User: The target is a DUF982 domain-containing protein from Rhizobium, and the binder is an 81-residue minibinder.

Target sequence: MTIFEKPIQPRDFRCLSLAVMSWYRHFGIKVGEHDSQILCSAAIQLFNDGTTDVEALTAGLLEMFPAPDLLKINAPTSQSIH

Starting binder: MSLKEKIEEEIVKIAIEILEALKEYLKKKAKEKNSKKIEELAEEVGEELFLLKILKKKGDPYVARIAIDLLSRVIKKIKKN

This is the structural model for those sequences.
């Protein structure tokens, strides 16, 4: 266990979940499973960087993703399927 | 992989399967009752499932405890509705 990566306790999970949900509500948009991969990863990174309360986590997510269109972009790696 | 890690991995797998079933149940219930509250609960469960799956992939040492706690909270919310 490294001192730079903090294990996530159940109460921390609840804070992360609430912050992600708050982000969606801020823009008035529906929770999307595609968008949630990016948002949840960012929330965990903020937690690992020392941000642990819901309001600070929400503010951090809003700084990282200040517009919902930034999450609509899927699959940054282009792959030819045909 | 230790025996403890194998058991915890199975606990998390089972919890995810149950939570996915509960999410689908809530989606059906929301349509039957035309209930926005129940629909929002289904959306919350979906988001929390995704967060849990990320933690599972990262190998978080508390993921089994998180999964059990999440399942308990979802069940309590279902009982309130």
């Amino acid at each position: 266990m490294t001192i730079f990566e903090k294990p996530i306790q159940p109460r921390d999970f609840r804070c992360l979940s609430l912050a992600v949900m708050s982000w969606y509500r801020h823009f008035g948009i529906k929770v999307g499973e595609h968008d949630s991969q990016i948002l949840c990863s960012a929330a965990i990174q903020l937690f690992n960087d020392g941000t642990t309360d819901v309001e600070a986590l929400t503010a951090g997510l809003l700084e990282m993703f200040p517009a919902p269109d930034l999450l609509k972009i899927n699959a940054p790696t282009s792959q030819s399927i045909h | 992989m230790s025996l403890k890690e194998k058991i915890e991995e199975e606990i998390v797998k089972i919890a995810i399967e149950i939570l996915e079933a509960l999410k689908e149940y809530l989606k059906k219930k929301a349509k039957e009752k035309n209930s926005k509250k129940i629909e929002e609960l289904a959306e919350e469960v979906g988001e929390e499932l995704f967060l849990l799956k990320i933690l599972k992939k990262k190998g978080d040492p508390y993921v089994a405890r998180i999964a059990i706690d999440l399942l308990s909270r979802v069940i309590k919310k279902i009982k309130k509705n």

What is the site like?

Expert: It is a mostly helical surface, with the target's hydrophobic Phe13, Leu16, Val20, Met21, Cys40 and Ile44 among polar and charged neighbors. Target loops around Ile8 and Val31 flank it. The binder presents its second and third helices and the loop between them. All structures and outcomes here are computed predictions, with no laboratory measurement behind them.

User: The first round is R65E. What happens?

Expert: Arg65, in the binder's third helix, has no steady contact with the target. The substitution gives a predicted gain and becomes the incumbent, the design that further substitutions build on. Glu65 only grazes the target's Pro10, but binder Asp69 gains a salt bridge with target Arg14. Less positive charge may suit a helix facing that arginine.

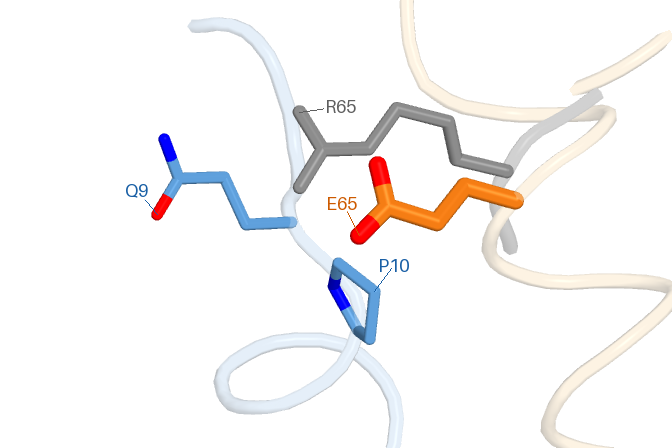
R65E near target Gln9 and Pro10, with the old side chain gray, the new one orange and target residues blue. The close-ups each come from a single predicted structure, whose polar contacts are dashed; the text goes by what most predictions agree on, which may be fewer bonds.

User: What about D60N?

Expert: Asp60, in the binder's loop, rests against target Pro7 and Ile8 and hydrogen-bonds to the latter's backbone. Asparagine is predicted to be beneficial and is carried forward. It keeps both interactions with Ile8, although the new salt bridge and binder Glu43's contact with target Val31 drop out. The contacts do not explain the gain.

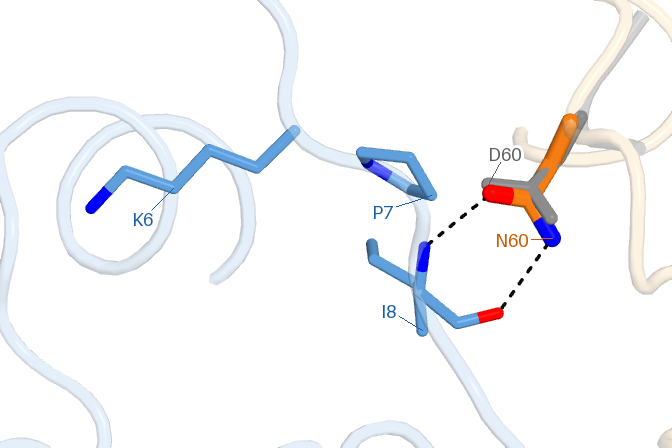
D60N beside target Lys6, Pro7 and Ile8.

User: How does E48I/N60F/Y62T fare?

Expert: Binder Glu48, in the second helix, touches target Phe13 and hydrogen-bonds to Ser17. In the loop, Asn60 bonds to the target's Ile8 backbone, while Tyr62 lies along target Pro7, Ile8 and Gln9, hydrogen-bonding to the last. The result is a large predicted loss, so the incumbent stays. No reliable bound arrangement emerges. Replacing several hydrogen-bonding side chains may be responsible, but none can be singled out.

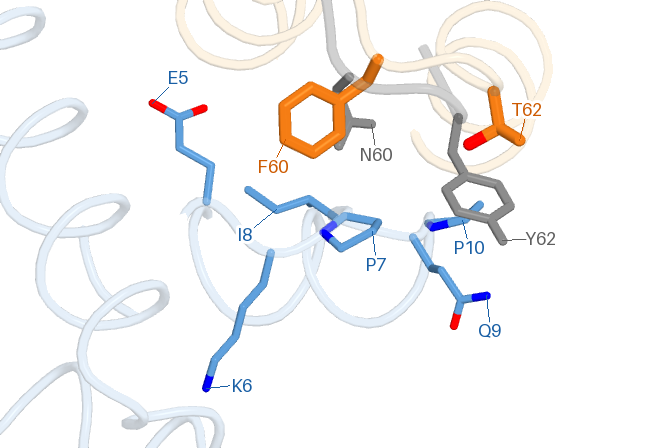
Y62T and N60F near target Glu5 through Pro10, with the variant overlaid on the earlier design's pose.

User: And Y62L alone?

Expert: This replaces the tyrosine lying along target Pro7, Ile8 and Gln9. It is predicted to be neutral and is not kept. Leu62 still meets Pro7 and Gln9, without the hydrogen bond, while binder Glu48 reaches target Met21 and Asp69 regains target Arg14. The ring and its hydroxyl appear dispensable.

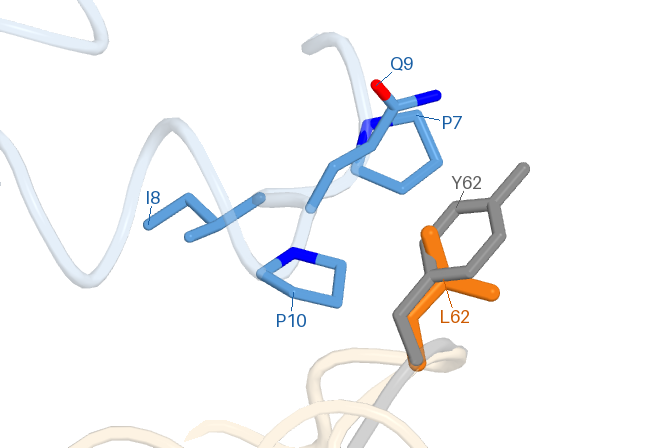
Y62L beside target Pro7, Ile8, Gln9 and Pro10.

User: What does N60I do?

Expert: It removes the binder amide that bonds to the target's Ile8 backbone. This is computed to be strongly unfavorable, and Asn60 stays. Ile60 touches Ile8, but its side chain cannot hydrogen-bond, and binder Tyr62 loses its own contact with that residue. A branched, hydrophobic side chain may suit this loop poorly.

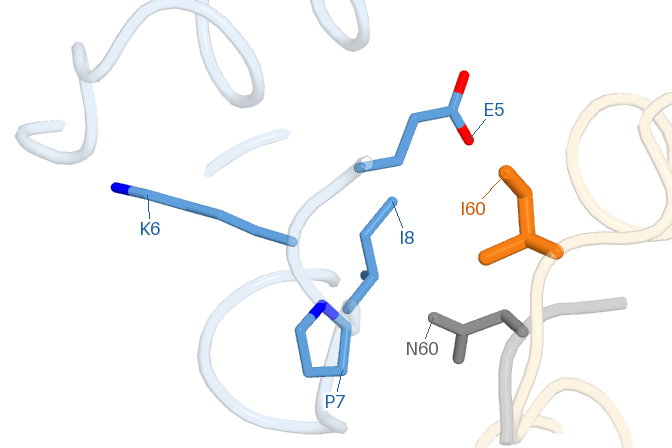
N60I near target Glu5, Lys6, Pro7 and Ile8.

User: How about F50H?

Expert: Phe50, in the binder's second helix, leans on target Ser36. Predicted binding is essentially unchanged, as is the incumbent. His50 hydrogen-bonds to the same serine, perhaps trading packing for a polar interaction of similar worth.

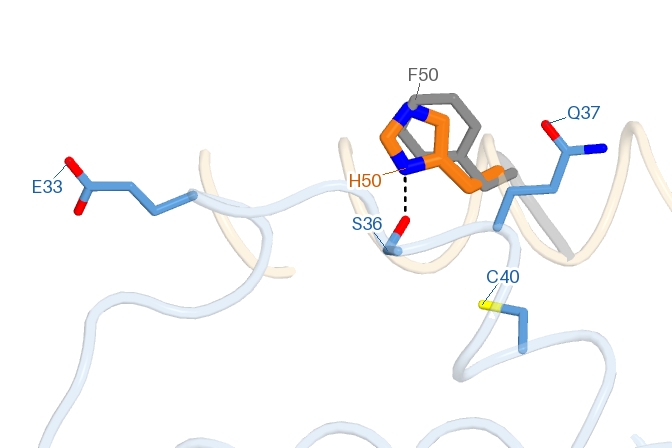
F50H with target Glu33, Ser36, Gln37 and Cys40.

User: What comes of L51V?

Expert: Binder Leu51, also in the second helix, sits among target Phe13, Leu16, Ser17, Cys40 and Ile44. The variant is expected to be a much weaker binder and is set aside. It cannot be placed on the target with confidence. Valine is shorter and less suited to helices, so it probably fails to fill this largely hydrophobic pocket.

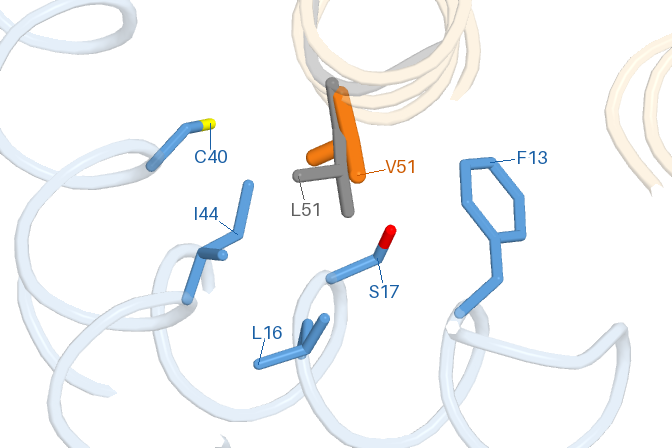
L51V among target Phe13, Leu16, Ser17, Cys40 and Ile44.

User: And the combination E47R/Y62T/L70I?

Expert: Glu47, in the binder's second helix, meets target Val20, Met21 and Val31. Tyr62 covers target Pro7 through Gln9, and Leu70, in the third helix, touches target Phe13. Together the substitutions are predicted to be strongly deleterious, and none is kept. Arg47 retains Val20 and Met21 and hydrogen-bonds to target Ser17, while Thr62 bonds to the target's Ile8 backbone. Ile70 still touches Phe13, but binder Leu52 no longer does. Lost packing may outweigh the new bonds, though the blame cannot be apportioned.

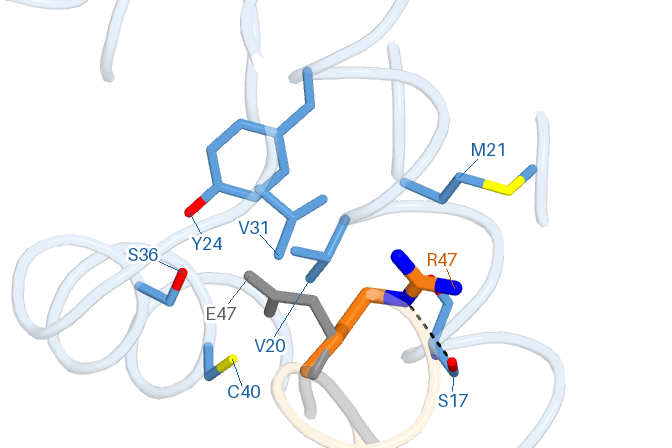
E47R with target residues including Ser17, Val20, Met21 and Val31.

User: What about E47V?

Expert: Binder Glu47 lies against target Val20, Met21 and Val31. Valine is computed to be favorable and joins the incumbent. It touches the same residues, while binder Glu43 gains packing and a backbone hydrogen bond with Val31, and Glu48 lets go of target Ser17. A compact nonpolar side chain probably suits this greasy patch better than a charge that prefers water.

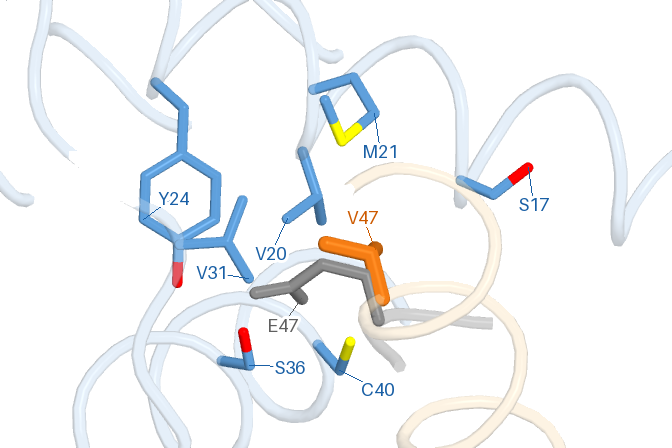
E47V facing target residues including Val20, Met21, Tyr24 and Val31.

User: How does D69E compare?

Expert: In the current incumbent, Asp69 of the third helix touches target Pro10 and forms a salt bridge with Arg14. Lengthening it brings no clear predicted change, so aspartate remains. Glu69 lacks the bridge and only brushes Pro10. Binder Glu65 now rests on that proline, and binder Lys77 comes near the like-charged Arg14. The bridge seems not to be decisive.

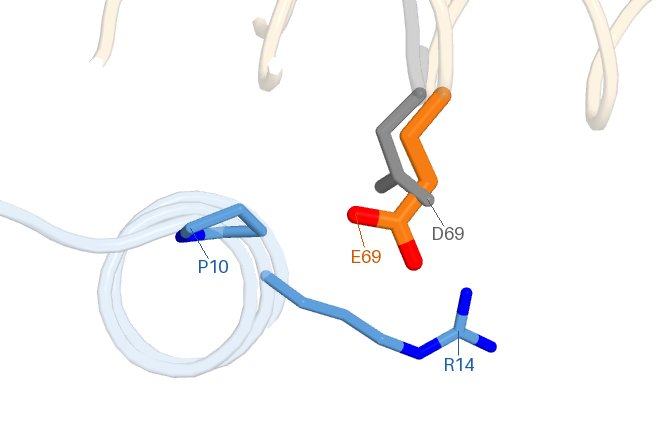
D69E beside target Pro10 and Arg14.

User: What happens with F50T/N60S/Y62L?

Expert: Binder Phe50 now touches target Glu33 and Ser36, Asn60 bonds to the target's Ile8 backbone, and Tyr62 spans target Pro7 through Gln9. This variant is expected to be a stronger binder, and all three substitutions are carried forward. Thr50 fits against target Ser36, Gln37 and Cys40, Ser60 has no lasting contact, and Leu62 touches Gln9. Elsewhere, target Arg25 gains packing with binder Glu40 and a salt bridge with binder Glu43, and Val47 reaches target Ser17.

Smaller side chains may let the second helix settle differently. Y62L alone is predicted to be neutral in an earlier incumbent, but the credit here belongs to the set.

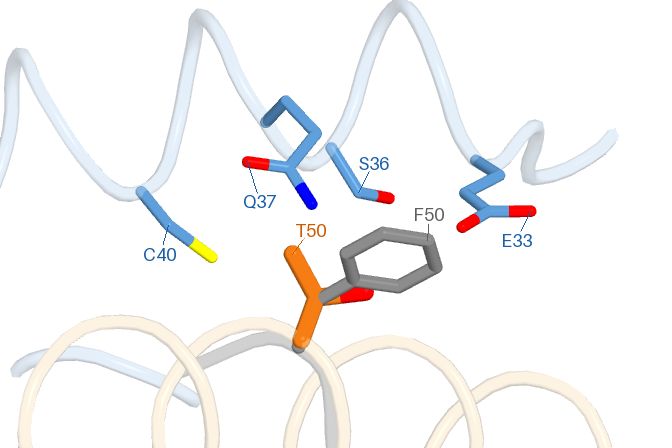
F50T with target Glu33, Ser36, Gln37 and Cys40.

User: And E65M?

Expert: Binder Glu65 makes only glancing contact with target Pro10. Methionine is computed to be neutral and is not adopted. It does settle onto the proline, but packing at this edge apparently adds little.

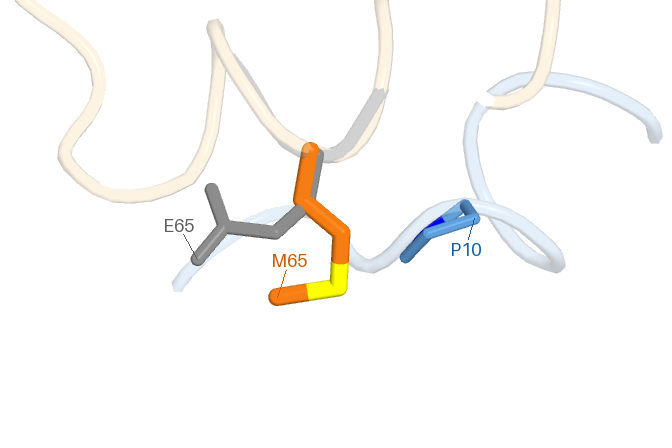
E65M beside target Pro10.

User: What does E43L do?

Expert: Glu43, in the binder's second helix, pairs with target Arg25, touches Val31 and hydrogen-bonds to that valine's backbone. The round ends in a predicted loss, so glutamate stays. Leu43 contacts target Met21, Tyr24 and Val31, and binder Glu40 takes over the salt bridge. Meanwhile Val47 loses target Ser17 and Thr50 loses target Ser36. The added hydrophobic contact probably cannot repay the missing backbone bond and the altered packing.

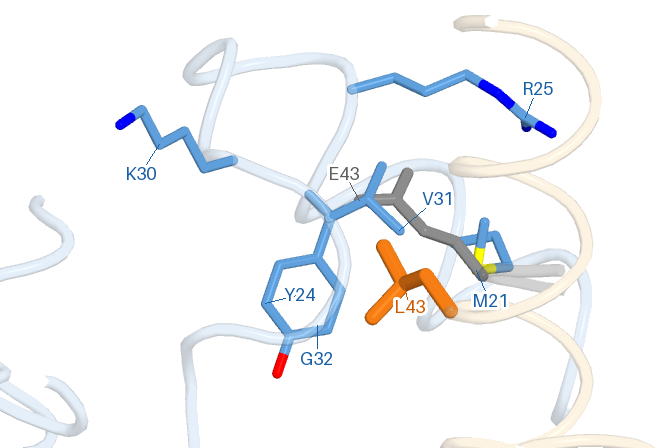
E43L near target residues including Met21, Tyr24, Arg25 and Val31.

User: How about K58M?

Expert: Lys58, at the end of the binder's second helix, just reaches target Glu5. Binding is expected to be about the same, and the incumbent holds. Met58 lies against target Ile44, a contact that may be too peripheral to matter.

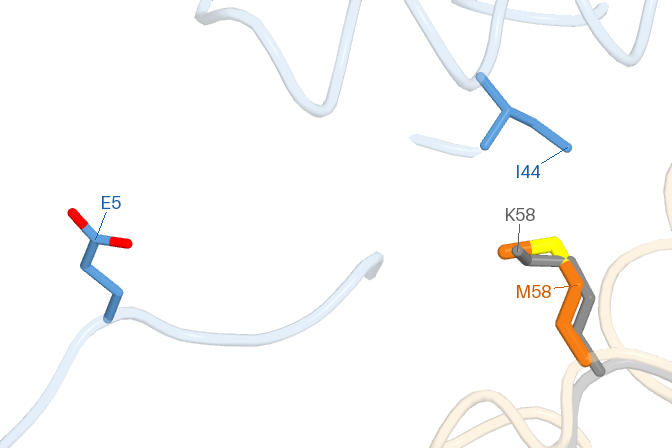
K58M with target Glu5 and Ile44.

User: What comes of L62K?

Expert: Leu62, in the binder's loop, rests on target Gln9. There is neither a predicted gain nor a loss, so leucine remains. Lys62 keeps that contact, plausibly through its aliphatic stem. Binder Glu65 gains contact with target Pro10, while Glu40 and Glu43 release target Arg25.

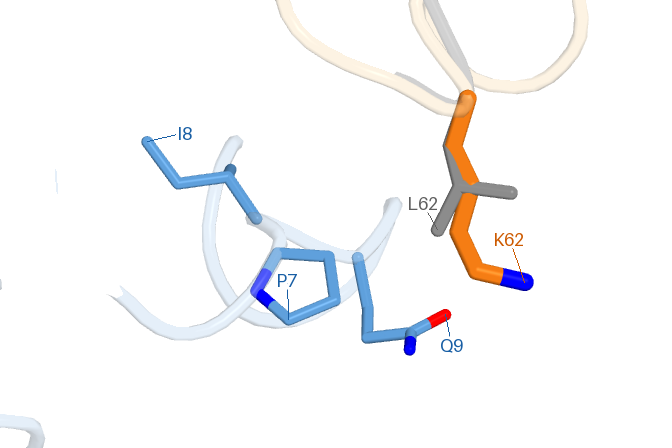
L62K beside target Pro7, Ile8 and Gln9.

User: And T50S?

Expert: Binder Thr50 touches target Ser36, Gln37 and Cys40. Removing its methyl group is predicted to be neutral, and threonine is retained. Ser50 reaches only Ser36, suggesting that the other contacts contribute little by themselves.

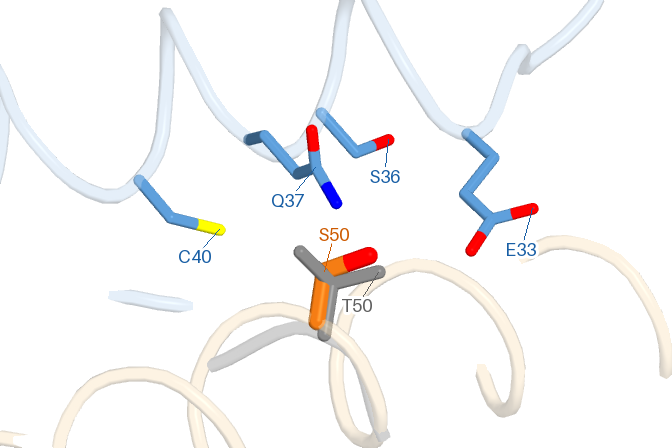
T50S with target Glu33, Ser36, Gln37 and Cys40.

User: How does R73N fare?

Expert: Arg73, in the binder's third helix, lies against target Arg14, bringing like charges together. The variant is computed to be on a par with the incumbent, which stays. Asn73 scarcely reaches Arg14, and binder Glu40 and Glu44 lose contact with target Arg25 and Met21, respectively. Reduced repulsion and lost packing may cancel.

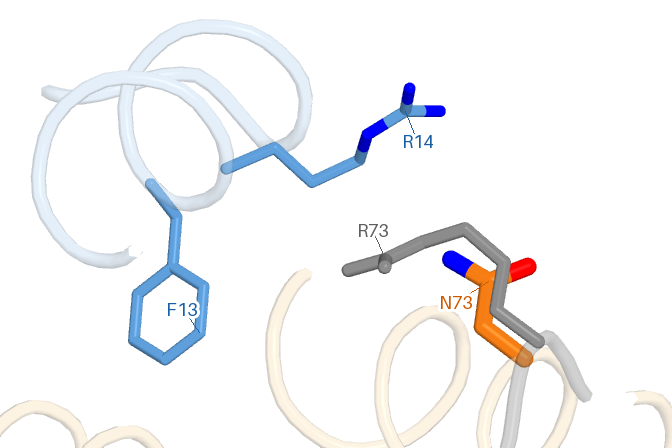
R73N near target Phe13 and Arg14.

User: What about L51R?

Expert: Binder Leu51 occupies the pocket lined by target Phe13, Leu16, Ser17, Cys40 and Ile44. Arginine brings a large predicted loss and is discarded. The prediction yields no trustworthy complex, probably because a long, charged side chain is costly to bury there.

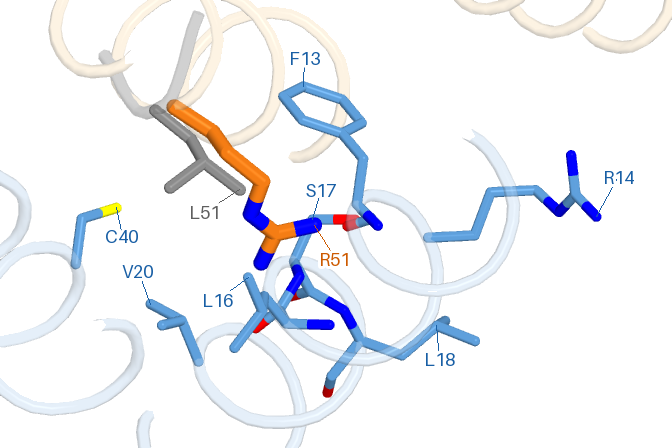
L51R near target residues including Phe13, Leu16, Ser17 and Cys40, with the variant overlaid on the earlier design's pose.

User: And K58I?

Expert: Binder Lys58 only skims target Glu5. Isoleucine is predicted to be neutral and is not taken up. It finds no consistent partner, and binder Glu40 and Glu43 lose target Arg25. As with methionine, a hydrophobic residue here seems to offer little.

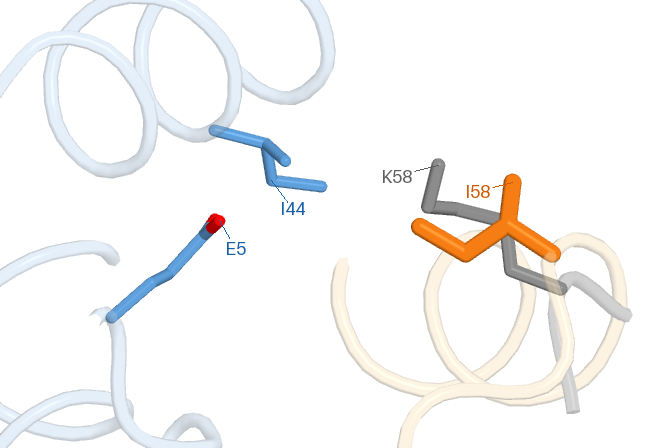
K58I with target Glu5 and Ile44.

User: Which design is best overall?

Expert: It is the incumbent from the eleventh round, which differs from the start by E47V/F50T/D60S/Y62L/R65E. It is expected to be a much stronger binder than the starting design, and its interface is predicted with confidence.

Final binder: MSLKEKIEEEIVKIAIEILEALKEYLKKKAKEKNSKKIEELAEEVGVELTLLKILKKKGSPLVAEIAIDLLSRVIKKIKKN

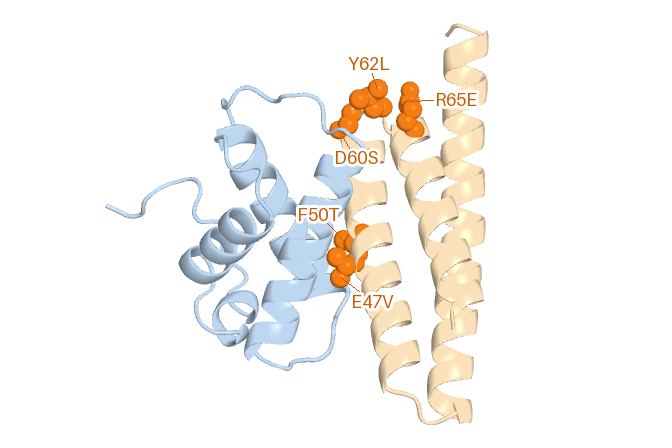
The final complex, with the target pale blue, the binder pale orange and side chains that differ from the start as orange spheres.

User: What does this target want from a binder?

Expert: The predictions favor a hydrophobic center built on binder Leu51, where both the shorter valine and the charged arginine bring large predicted losses. Around it, binder Leu52, Ile54, Leu55, Ile66 and Leu70 cover target Ile8, Phe13, Cys40 and Ile44, although none is varied alone. At binder position 47, they favor a compact nonpolar residue facing target Val20, Met21 and Val31. At 43, they prefer glutamate, which can reach target Arg25 and the Val31 backbone, over leucine.

Binder position 60 does best with a small polar residue, either asparagine or, together with Thr50 and Leu62, serine. At 65, glutamate is favored over arginine, and methionine does about as well. Positions 50, 58, 62, 69 and 73 tolerate the single substitutions tried.

The predictions argue against shortening or charging Leu51, putting a bulky hydrophobic residue at 60, or trading Glu43's polar interactions for hydrophobic packing. Extra nonpolar contact at the rim, from binder position 58 or 65, brings no predicted gain.